# Substitutions in a minibinder against a Babesia tRNA methyltransferase

The target is a putative tRNA (cytidine(32)/guanosine(34)-2'-O)-methyltransferase from Babesia, possibly one domain of the full protein.

Target sequence: MAHTTKENRDVYYRKAKEDGYRARSVYKLIQIFQAYGIFHPIARIEQVTEILRNARCKHCCPGDNLANVRKFDILEQRGNSYDCSSLPRIRNVVDLCAAPGSWTQCIRDFVYNEYFVYKDAAKNLAENNTLCVKKVESCNLKPVIIAVDLQEMAPVKGVQILKGDITNEQVMEKIKNLFVENVSKRLLETTEDNSELADSSLAQIITCDGAPDVSGVHQTDAYVQSCLIRAAISVCSAILDPNGLFVCKAFCNDSDAPIYRHVNIFFDDFSIHKPAASRLTSAECFVIARGFKPMGKITRGLNGYVHTAVSQDVKHEAKWLIPLMCCGDLGGYDKAINS

Starting binder, 94 residues: MSDMIDKILSVSSFSMKSFLKALKKEFPKNDDFNKNDKIEILKILILAWQKFKRKVRRSGSSISDEELEKLKEEFKQEFKEKVLEFLKEREKKN

Folding the sequences together gives this model.
Amino acid sequence: MAHTTKENRDVYYRKAKEDGYRARSVYKLIQIFQAYGIFHPIARIEQVTEILRNARCKHCCPGDNLANVRKFDILEQRGNSYDCSSLPRIRNVVDLCAAPGSWTQCIRDFVYNEYFVYKDAAKNLAENNTLCVKKVESCNLKPVIIAVDLQEMAPVKGVQILKGDITNEQVMEKIKNLFVENVSKRLLETTEDNSELADSSLAQIITCDGAPDVSGVHQTDAYVQSCLIRAAISVCSAILDPNGLFVCKAFCNDSDAPIYRHVNIFFDDFSIHKPAASRLTSAECFVIARGFKPMGKITRGLNGYVHTAVSQDVKHEAKWLIPLMCCGDLGGYDKAINS
Amino acid sequence: MSDMIDKILSVSSFSMKSFLKALKKEFPKNDDFNKNDKIEILKILILAWQKFKRKVRRSGSSISDEELEKLKEEFKQEFKEKVLEFLKEREKKN
Repeated sequence: MAHTTKENRDVYYRKAKEDGYRARSVYKLIQIFQAYGIFHPIARIEQVTEILRNARCKHCCPGDNLANVRKFDILEQRGNSYDCSSLPRIRNVVDLCAAPGSWTQCIRDFVYNEYFVYKDAAKNLAENNTLCVKKVESCNLKPVIIAVDLQEMAPVKGVQILKGDITNEQVMEKIKNLFVENVSKRLLETTEDNSELADSSLAQIITCDGAPDVSGVHQTDAYVQSCLIRAAISVCSAILDPNGLFVCKAFCNDSDAPIYRHVNIFFDDFSIHKPAASRLTSAECFVIARGFKPMGKITRGLNGYVHTAVSQDVKHEAKWLIPLMCCGDLGGYDKAINS
Repeated sequence: MSDMIDKILSVSSFSMKSFLKALKKEFPKNDDFNKNDKIEILKILILAWQKFKRKVRRSGSSISDEELEKLKEEFKQEFKEKVLEFLKEREKKN
């Protein structure tokens, strides 16, 4: 038998207070990060030191065979053989529907822990020998973390906060511009020799824990949730790395929910996960999606539902989503879709 | 200022790396730019480049050479127009 909602709520509420988090929902994200290995489970200086020692590029190892040097993939188990400009570190994250900020606190903690571990490892290695400039600059790239919510939220150190309604087209443009501004500030501080980092300046993770009822667990209005999903996908379309992750709240008992239709169209793969911190009586779960594609296509699921035929056919869903794909670019596509 | 923009856009390789390198070489040559001006110009470059990349991805693997060159010229034109617009607005406030 499932525990009562009140009993489960009290345990995680008390734990959140003890750990200094603003809300119990933080443990849902922590458990997702742990389950998928999104951050190294423990960002250890020893492992990072080995990664830095083994990283190679044309500048530091001109005679080496670089065909097998790895590109960072968030869900892939960390190896040791990376390009100096593409170290396996998460540094660019956008948290949508962030208030009161517990997920933002989690993201800040995980992202900055990796940042400091890489900087410390690079400093230690530099004391013993000269490091490649590309390694040093890759380690010194400061995190960019943007948190967005309609409601006001208290500051989180290391995070840029934007108050706004993500379903508003002008707010979506503000999110894009704020993200690129922060990336621009970071890139201005790099040398000419490491300009290759510009292509790695897309968001690596975009999260959305939004629901229309912010005060409790209520049945989500399909229209309002559809607006939230479209807004989040618009942010993905503007700034999400093609190999980045989208993490979004869903409901396991609603196979017609817009999130499943959008995820199947816009992402290569997705997984559905119910963290232990979610109440057993709740239908709440989370979609973890990868392989963002602006055009959308049908793809197989990994460990979750792949039921694009649960409602209308994909052709009708693609028509429904086309205005969302163009909301950040009015120059070319609006004439074909909205006029 | 138009000369600076043209130099940035006249790179030998059509890549974000080449444009960023050119931009960073031109910034020290213009003492009138403060840090915020440089950030705004770099932001314009990144936004134009991201728009170009999205259009290429939407066209898929079969994009023709003619269509690709059209998209490259749109990128160059957008960067030039947006930078000139920014510089005009800066001068009006001075």

The site includes a target helix carrying Lys176, Val180, Ser184 and Leu188, and the following stretch through Ser195, Glu196 and Leu202. The binder meets it with its second and third helices. All structures and binding outcomes here are computed, not measured. Each step modifies the reference, the best design so far, and is compared with it.

## 1. K35R/Q50D

Both positions lie in the binder's third helix, where Lys35 grazes the target's Leu188 and Glu189 and Gln50 rests against its Leu202. The K35R/Q50D variant may well bind much less tightly than the reference. No reliable bound arrangement emerges. A carboxylate beside Leu202 could be costly, but the two substitutions cannot be separated, and neither is kept.

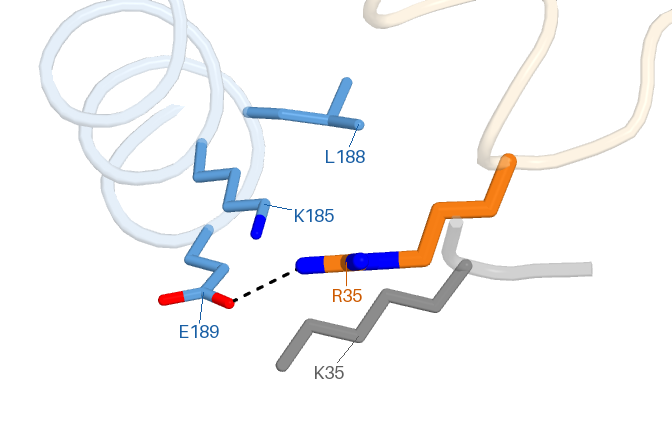
K35R is shown with target Lys185, Leu188 and Glu189; in the close-ups the old side chain is gray, the new one orange and the target's residues blue. Here and below, any dashes link polar atoms that lie close in one sampled model; a bond that most other predictions lack is treated as absent in the text.

## 2. I39Y

Binder Ile39, in the third helix, lies against the target's Lys185. In silico, I39Y should sharply lower affinity. The variant finds no dependable placement, possibly because a long aromatic side chain cannot fit where the helices meet. Ile39 stays.

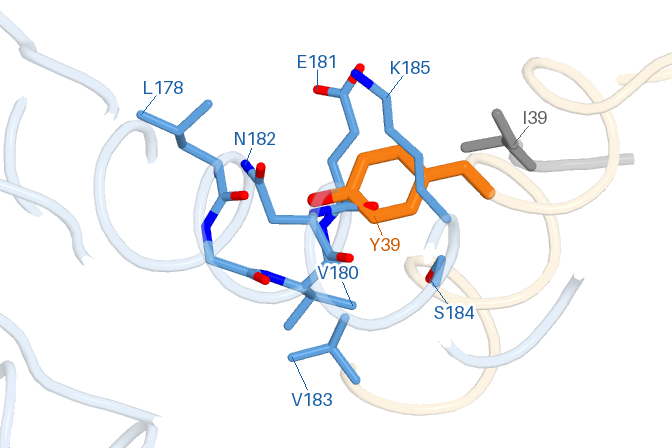
I39Y is laid onto the earlier design's pose, with target residues Leu178 through Lys185.

## 3. M16L/Q50N

Met16, in the binder's second helix, contacts target Ala198, while Gln50 contacts target Leu202. The M16L/Q50N variant is predicted to engage the target more strongly than the reference. Leu16 keeps the Ala198 contact, and the shorter Asn50 only brushes Ser201 and Leu202. Binder Arg54 also no longer sits near target Lys176. Relief of that charge repulsion may help, though neither substitution can be credited individually. Both are carried forward.

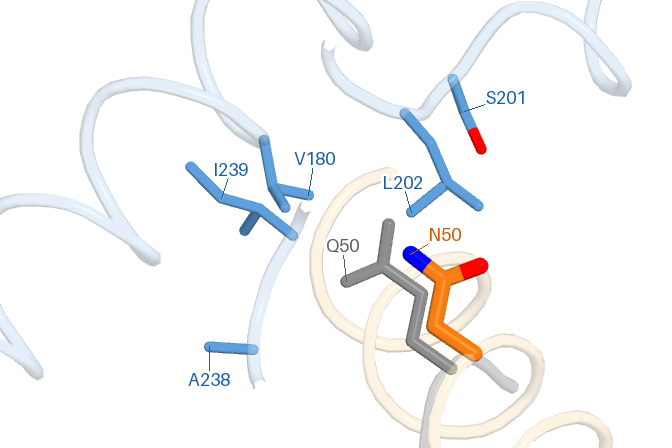
Q50N is shown with target Val180, Ser201, Leu202, Ala238 and Ile239.

## 4. L42I

Leu42, in the binder's third helix, sits against target Ser184 and Leu188. Taken alone, L42I may well tighten binding. Ile42 has the same partners, while new contacts form between binder Leu20 and target Leu187 and between binder Ile46 and target Ser201. Branching closer to the backbone may let the neighboring side chains settle more snugly. This variant becomes the reference.

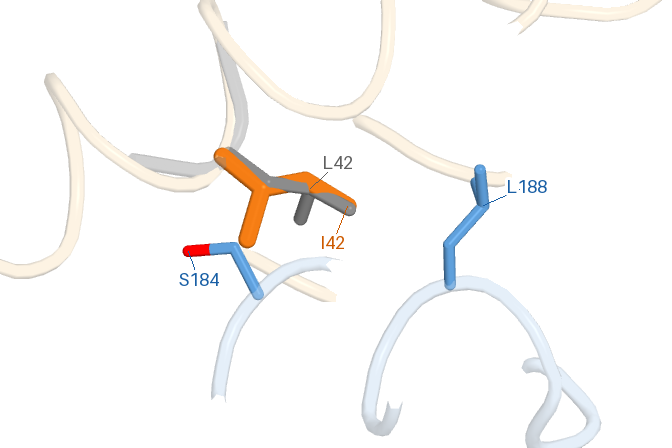
L42I is shown with target Ser184 and Leu188.

## 5. K38I

Binder Lys38, also in the third helix, leans on target Leu188. In silico, K38I should reduce affinity substantially. Ile38 hardly reaches Leu188, and binder Lys35 takes up contact there. Binder Phe27 loses Leu188, and binder Lys24 loses target Glu192. The substitution appears to disturb the arrangement around Leu188 and is dropped.

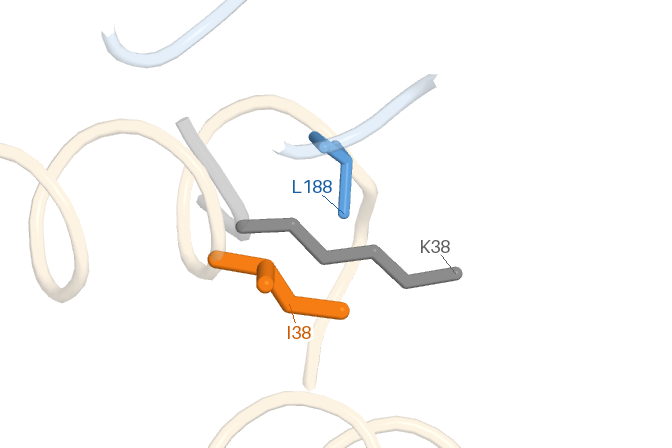
K38I is shown with target Leu188.

## 6. K17D

Lys17, in the binder's second helix, touches target Ser195 and forms a salt bridge with Glu196. The K17D variant is expected to engage the target far more weakly than the reference. The binder adopts a different pose, with Asp17 hydrogen bonding to target Ser271. Repulsion between aspartate and Glu196 plausibly disfavors the original placement. The reference is unchanged.

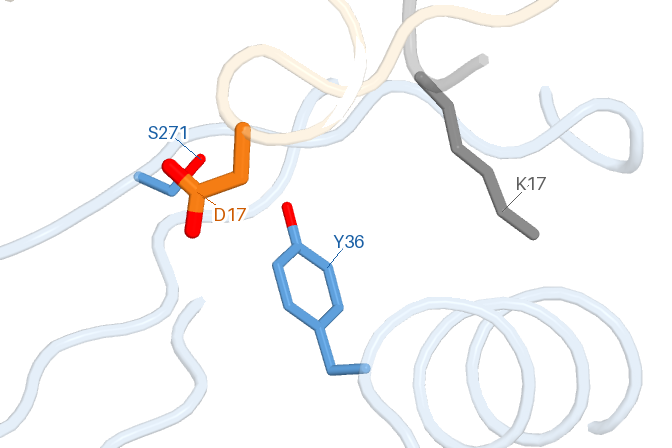
K17D is shown with target Tyr36 and Ser271, with the old binder laid onto the new pose.

## 7. L20M

Binder Leu20, in the second helix, fits against target Leu187 and Ser195. On its own, L20M may well make binding much weaker. Met20 holds no consistent target contact, and the binder shifts, separating its Leu16 from Ala198 and its Lys17 from Ser195 and Glu196. Leucine's compact, branched shape seems to matter beyond simple hydrophobicity. Leu20 is retained.

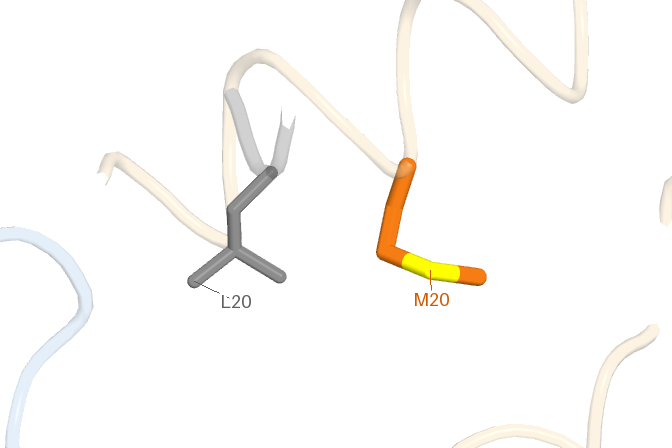
L20M is shown with the old binder laid onto the new pose and no target residue close enough to draw.

## 8. L47F/N50F

In the binder's third helix, Leu47 contacts target Lys176 and Val180, and Asn50 lightly touches target Ser201 and Leu202. In silico, L47F/N50F should cause a large drop in affinity. Phe47 adds Asn177 to its partners, and Phe50 lies against Val180 and Leu202. However, binder Ile46 loses Ser201, and binder Arg54 loses a hydrogen bond to the Ala238 backbone. The rings may prop the helix away from the surface, though their separate effects are unresolved. Neither is adopted.

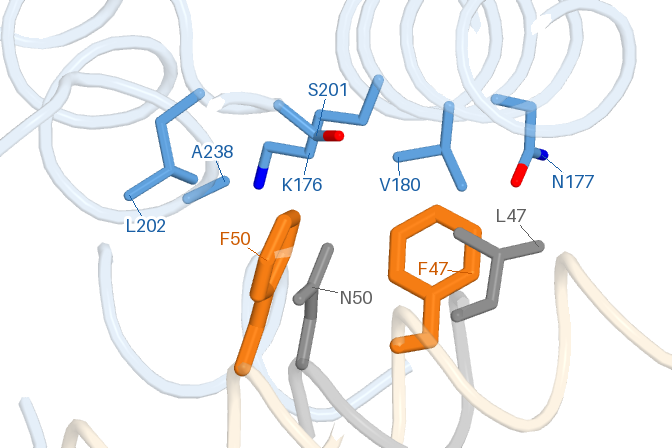
L47F/N50F is shown with target Lys176, Asn177, Val180, Ser201, Leu202 and Ala238.

## 9. F27L

Phe27, in the binder's second helix, rests on target Leu188. The F27L variant is predicted to engage the target less strongly than the reference. Leu27 makes no lasting target contact. Binder Lys24 gains a hydrogen bond to the Thr191 backbone but loses Leu188 and Glu192. The smaller side chain probably fills this hydrophobic corner less well, and Phe27 remains.

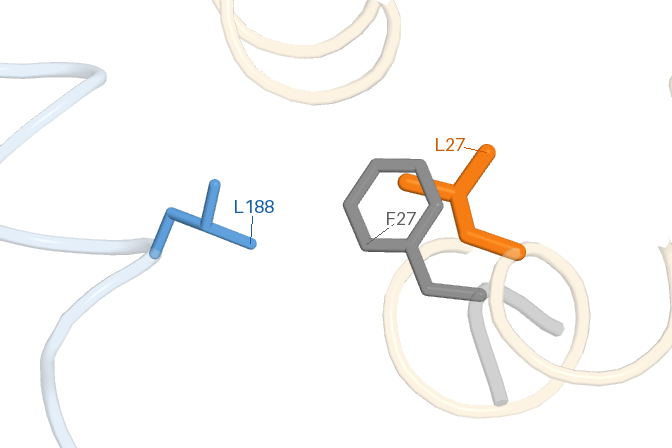
F27L is shown with target Leu188.

## 10. L47Y

Binder Leu47 lies against Lys176 and Val180 of the target helix. Taken alone, L47Y may well weaken binding greatly. Tyr47 keeps both partners and hydrogen bonds to Asn177. Meanwhile, binder Lys43 loses Asn177 and its backbone hydrogen bond to Ser184, and binder Ile46 loses Ser201. Together with step 8, this suggests that a ring at position 47 disrupts the neighboring fit. The substitution is set aside.

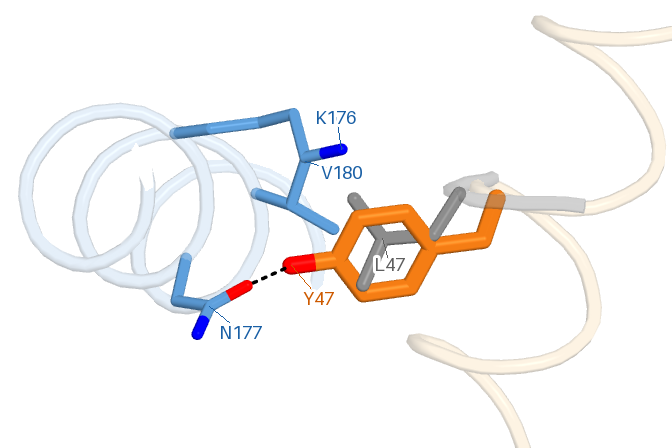
L47Y is shown with target Lys176, Asn177 and Val180.

## 11. L20F

Binder Leu20 contacts target Leu187 and Ser195. In silico, L20F should lower affinity by a wide margin. The complex cannot be modelled with confidence, so the new contacts are unknown. Since methionine also fares poorly, this space seems suited to leucine's particular size and shape. The reference stands.

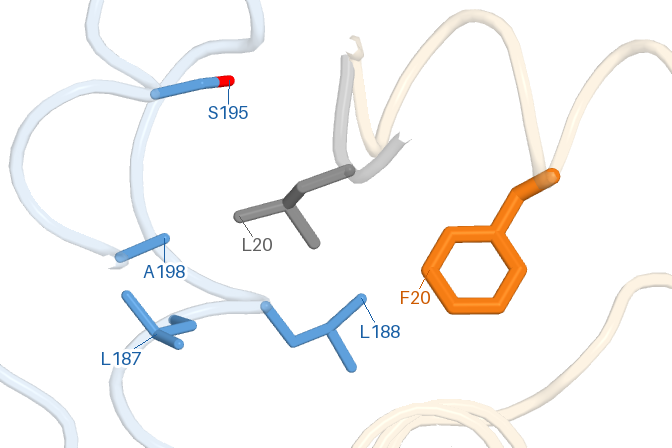
L20F is laid onto the earlier design's pose, with target Leu187, Leu188, Ser195 and Ala198.

## 12. F27D

Binder Phe27 meets target Leu188 with its ring. The F27D variant is computed to engage the target much more weakly than the reference. Asp27 has no stable target partner, and the binder slides, breaking the contacts of its Leu16 and Lys17 with Ala198, Ser195 and Glu196. Losing both bulk and hydrophobicity may explain why the predicted cost exceeds that of leucine. F27D is discarded.

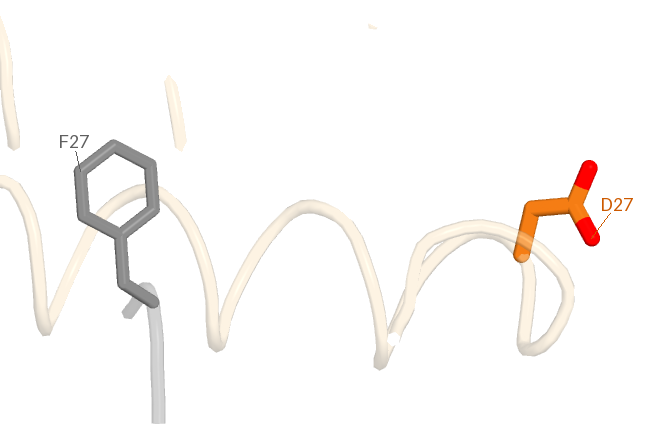
F27D is shown with the old binder laid onto the new pose and no target residue near enough to draw.

## 13. K38M

Binder Lys38 lies along target Leu188. By itself, K38M may well loosen binding considerably. Met38 preserves that contact, yet, as with isoleucine, binder Phe27 loses Leu188 and binder Lys24 loses Glu192. Reach alone therefore does not explain the preference for lysine. Its charge may contribute, although the contacts do not show how. Lys38 stays.

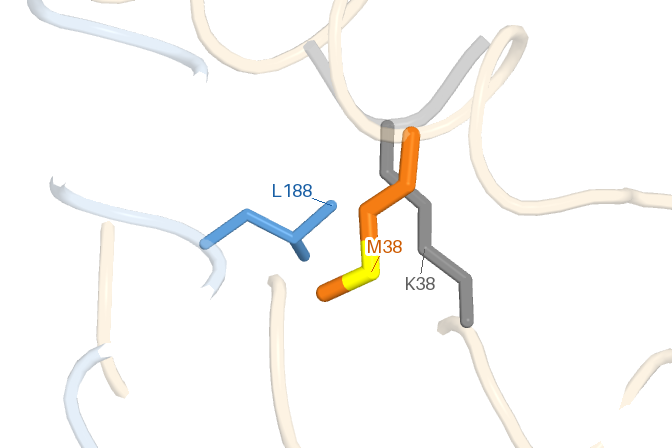
K38M is shown with target Leu188.

## 14. K17G

Binder Lys17 contacts target Ser195 and pairs with the charge of Glu196. In silico, K17G should raise affinity. The salt bridge disappears, and the Gly17 backbone hydrogen bonds to Ser195. Removing the side chain may allow a closer approach to the loop. The result with aspartate in step 6 thus more likely reflects the added negative charge than the missing salt bridge. K17G enters the reference.

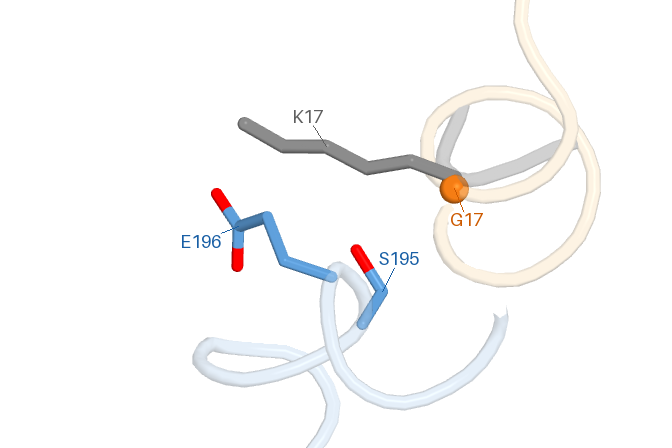
K17G is shown with target Ser195 and Glu196.

## 15. K25R/I46V/R54Y

Lys25, in the binder's second helix, contacts target Glu192. In the third helix, Ile46 contacts target Val180, and Arg54 skims target Ser237, Ala238 and Pro294. The K25R/I46V/R54Y variant is predicted to engage the target more strongly than the reference.

Arg25 has no persistent target contact, and Val46 stays against Val180. Tyr54 nestles among Leu202, Ser237, Ala238, Leu240, Pro242, Phe292 and Pro294, hydrogen bonding to the backbone of Cys236, Ile239 and Leu240. Binder Asn50 gains hydrogen bonds to Ser201, while binder Phe27 loses Leu188. Tyrosine plausibly suits this largely nonpolar pocket by filling it with a ring and offering a hydroxyl to backbone groups, but its effect is not isolated. All three substitutions are carried forward.

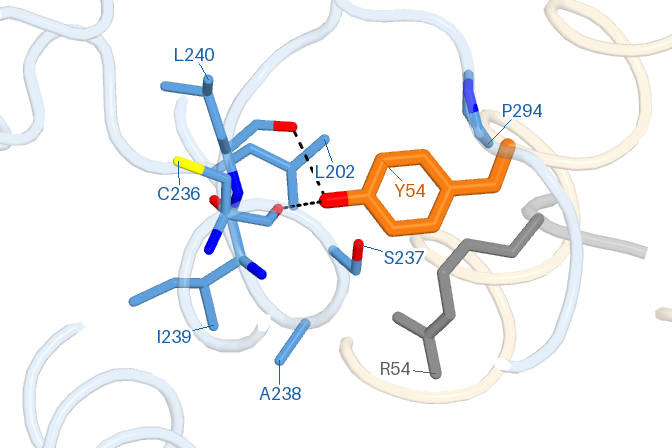
R54Y is shown with target Leu202, Cys236 through Leu240, and Pro294.

## 16. L16S/Y54T

Binder Leu16 now only grazes target Ser201, while Tyr54 occupies the pocket between target Leu202 and Pro294. The L16S/Y54T variant may well bind far less tightly than the reference. Ser16 hydrogen bonds to Asp199, but Thr54 retains only Pro294 and none of tyrosine's hydrogen bonds. Binder Asn50 loosens its hold on Ser201, and binder Lys53 loses Leu202. Emptying the pocket is the likeliest cause, though L16S may contribute. Neither substitution is kept.

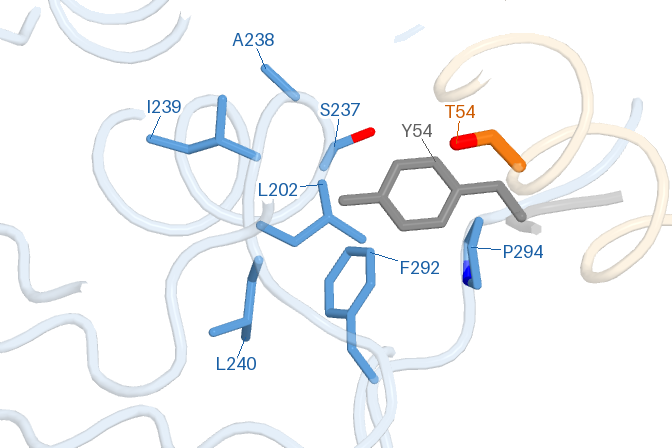
Y54T is shown with target Leu202, Ser237 through Leu240, Phe292 and Pro294.

## Final design and target preferences

The best design comes from step 15 and carries M16L/K17G/K25R/L42I/I46V/Q50N/R54Y. It is predicted to bind much more strongly than the starting binder, through a confidently modelled interface.

Final sequence: MSDMIDKILSVSSFSLGSFLKALKREFPKNDDFNKNDKIEIIKILVLAWNKFKYKVRRSGSSISDEELEKLKEEFKQEFKEKVLEFLKEREKKN

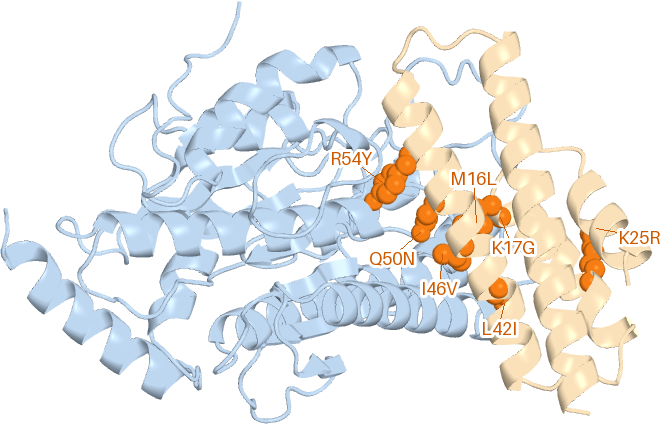
The final complex is shown with the target in pale blue, the binder in pale orange and the side chains that differ from the start as orange spheres.

Along the target helix, the predictions favor aliphatic binder side chains: Leu20 at Leu187, Ile39 and Ile42 around Ser184 to Leu188, and Val46 and Leu47 at Val180. Binder Lys24 hydrogen bonds to the Leu187 and Thr190 backbone, and Lys43 lies beside Val180, Glu181 and Ser184. Lysine is preferred at binder position 38, glycine at 17 and phenylalanine at 27, although Phe27 no longer touches Leu188 in the final model.

At the other end of the site, the favored design places Asn50 against target Ser201 and Tyr54 in the pocket bordered by Leu202, Leu240 and Pro294, though neither is tested alone. Nearby, binder Lys53 and Arg57 form salt bridges with target Asp241 and Asp268, respectively.

The predictions argue against aromatic rings at binder positions 20, 39 and 47, methionine at 20, isoleucine or methionine at 38, aspartate at 17, and leucine or aspartate at 27. Aspartate or phenylalanine at 50 and threonine at 54 are also suspect, on evidence from paired substitutions only.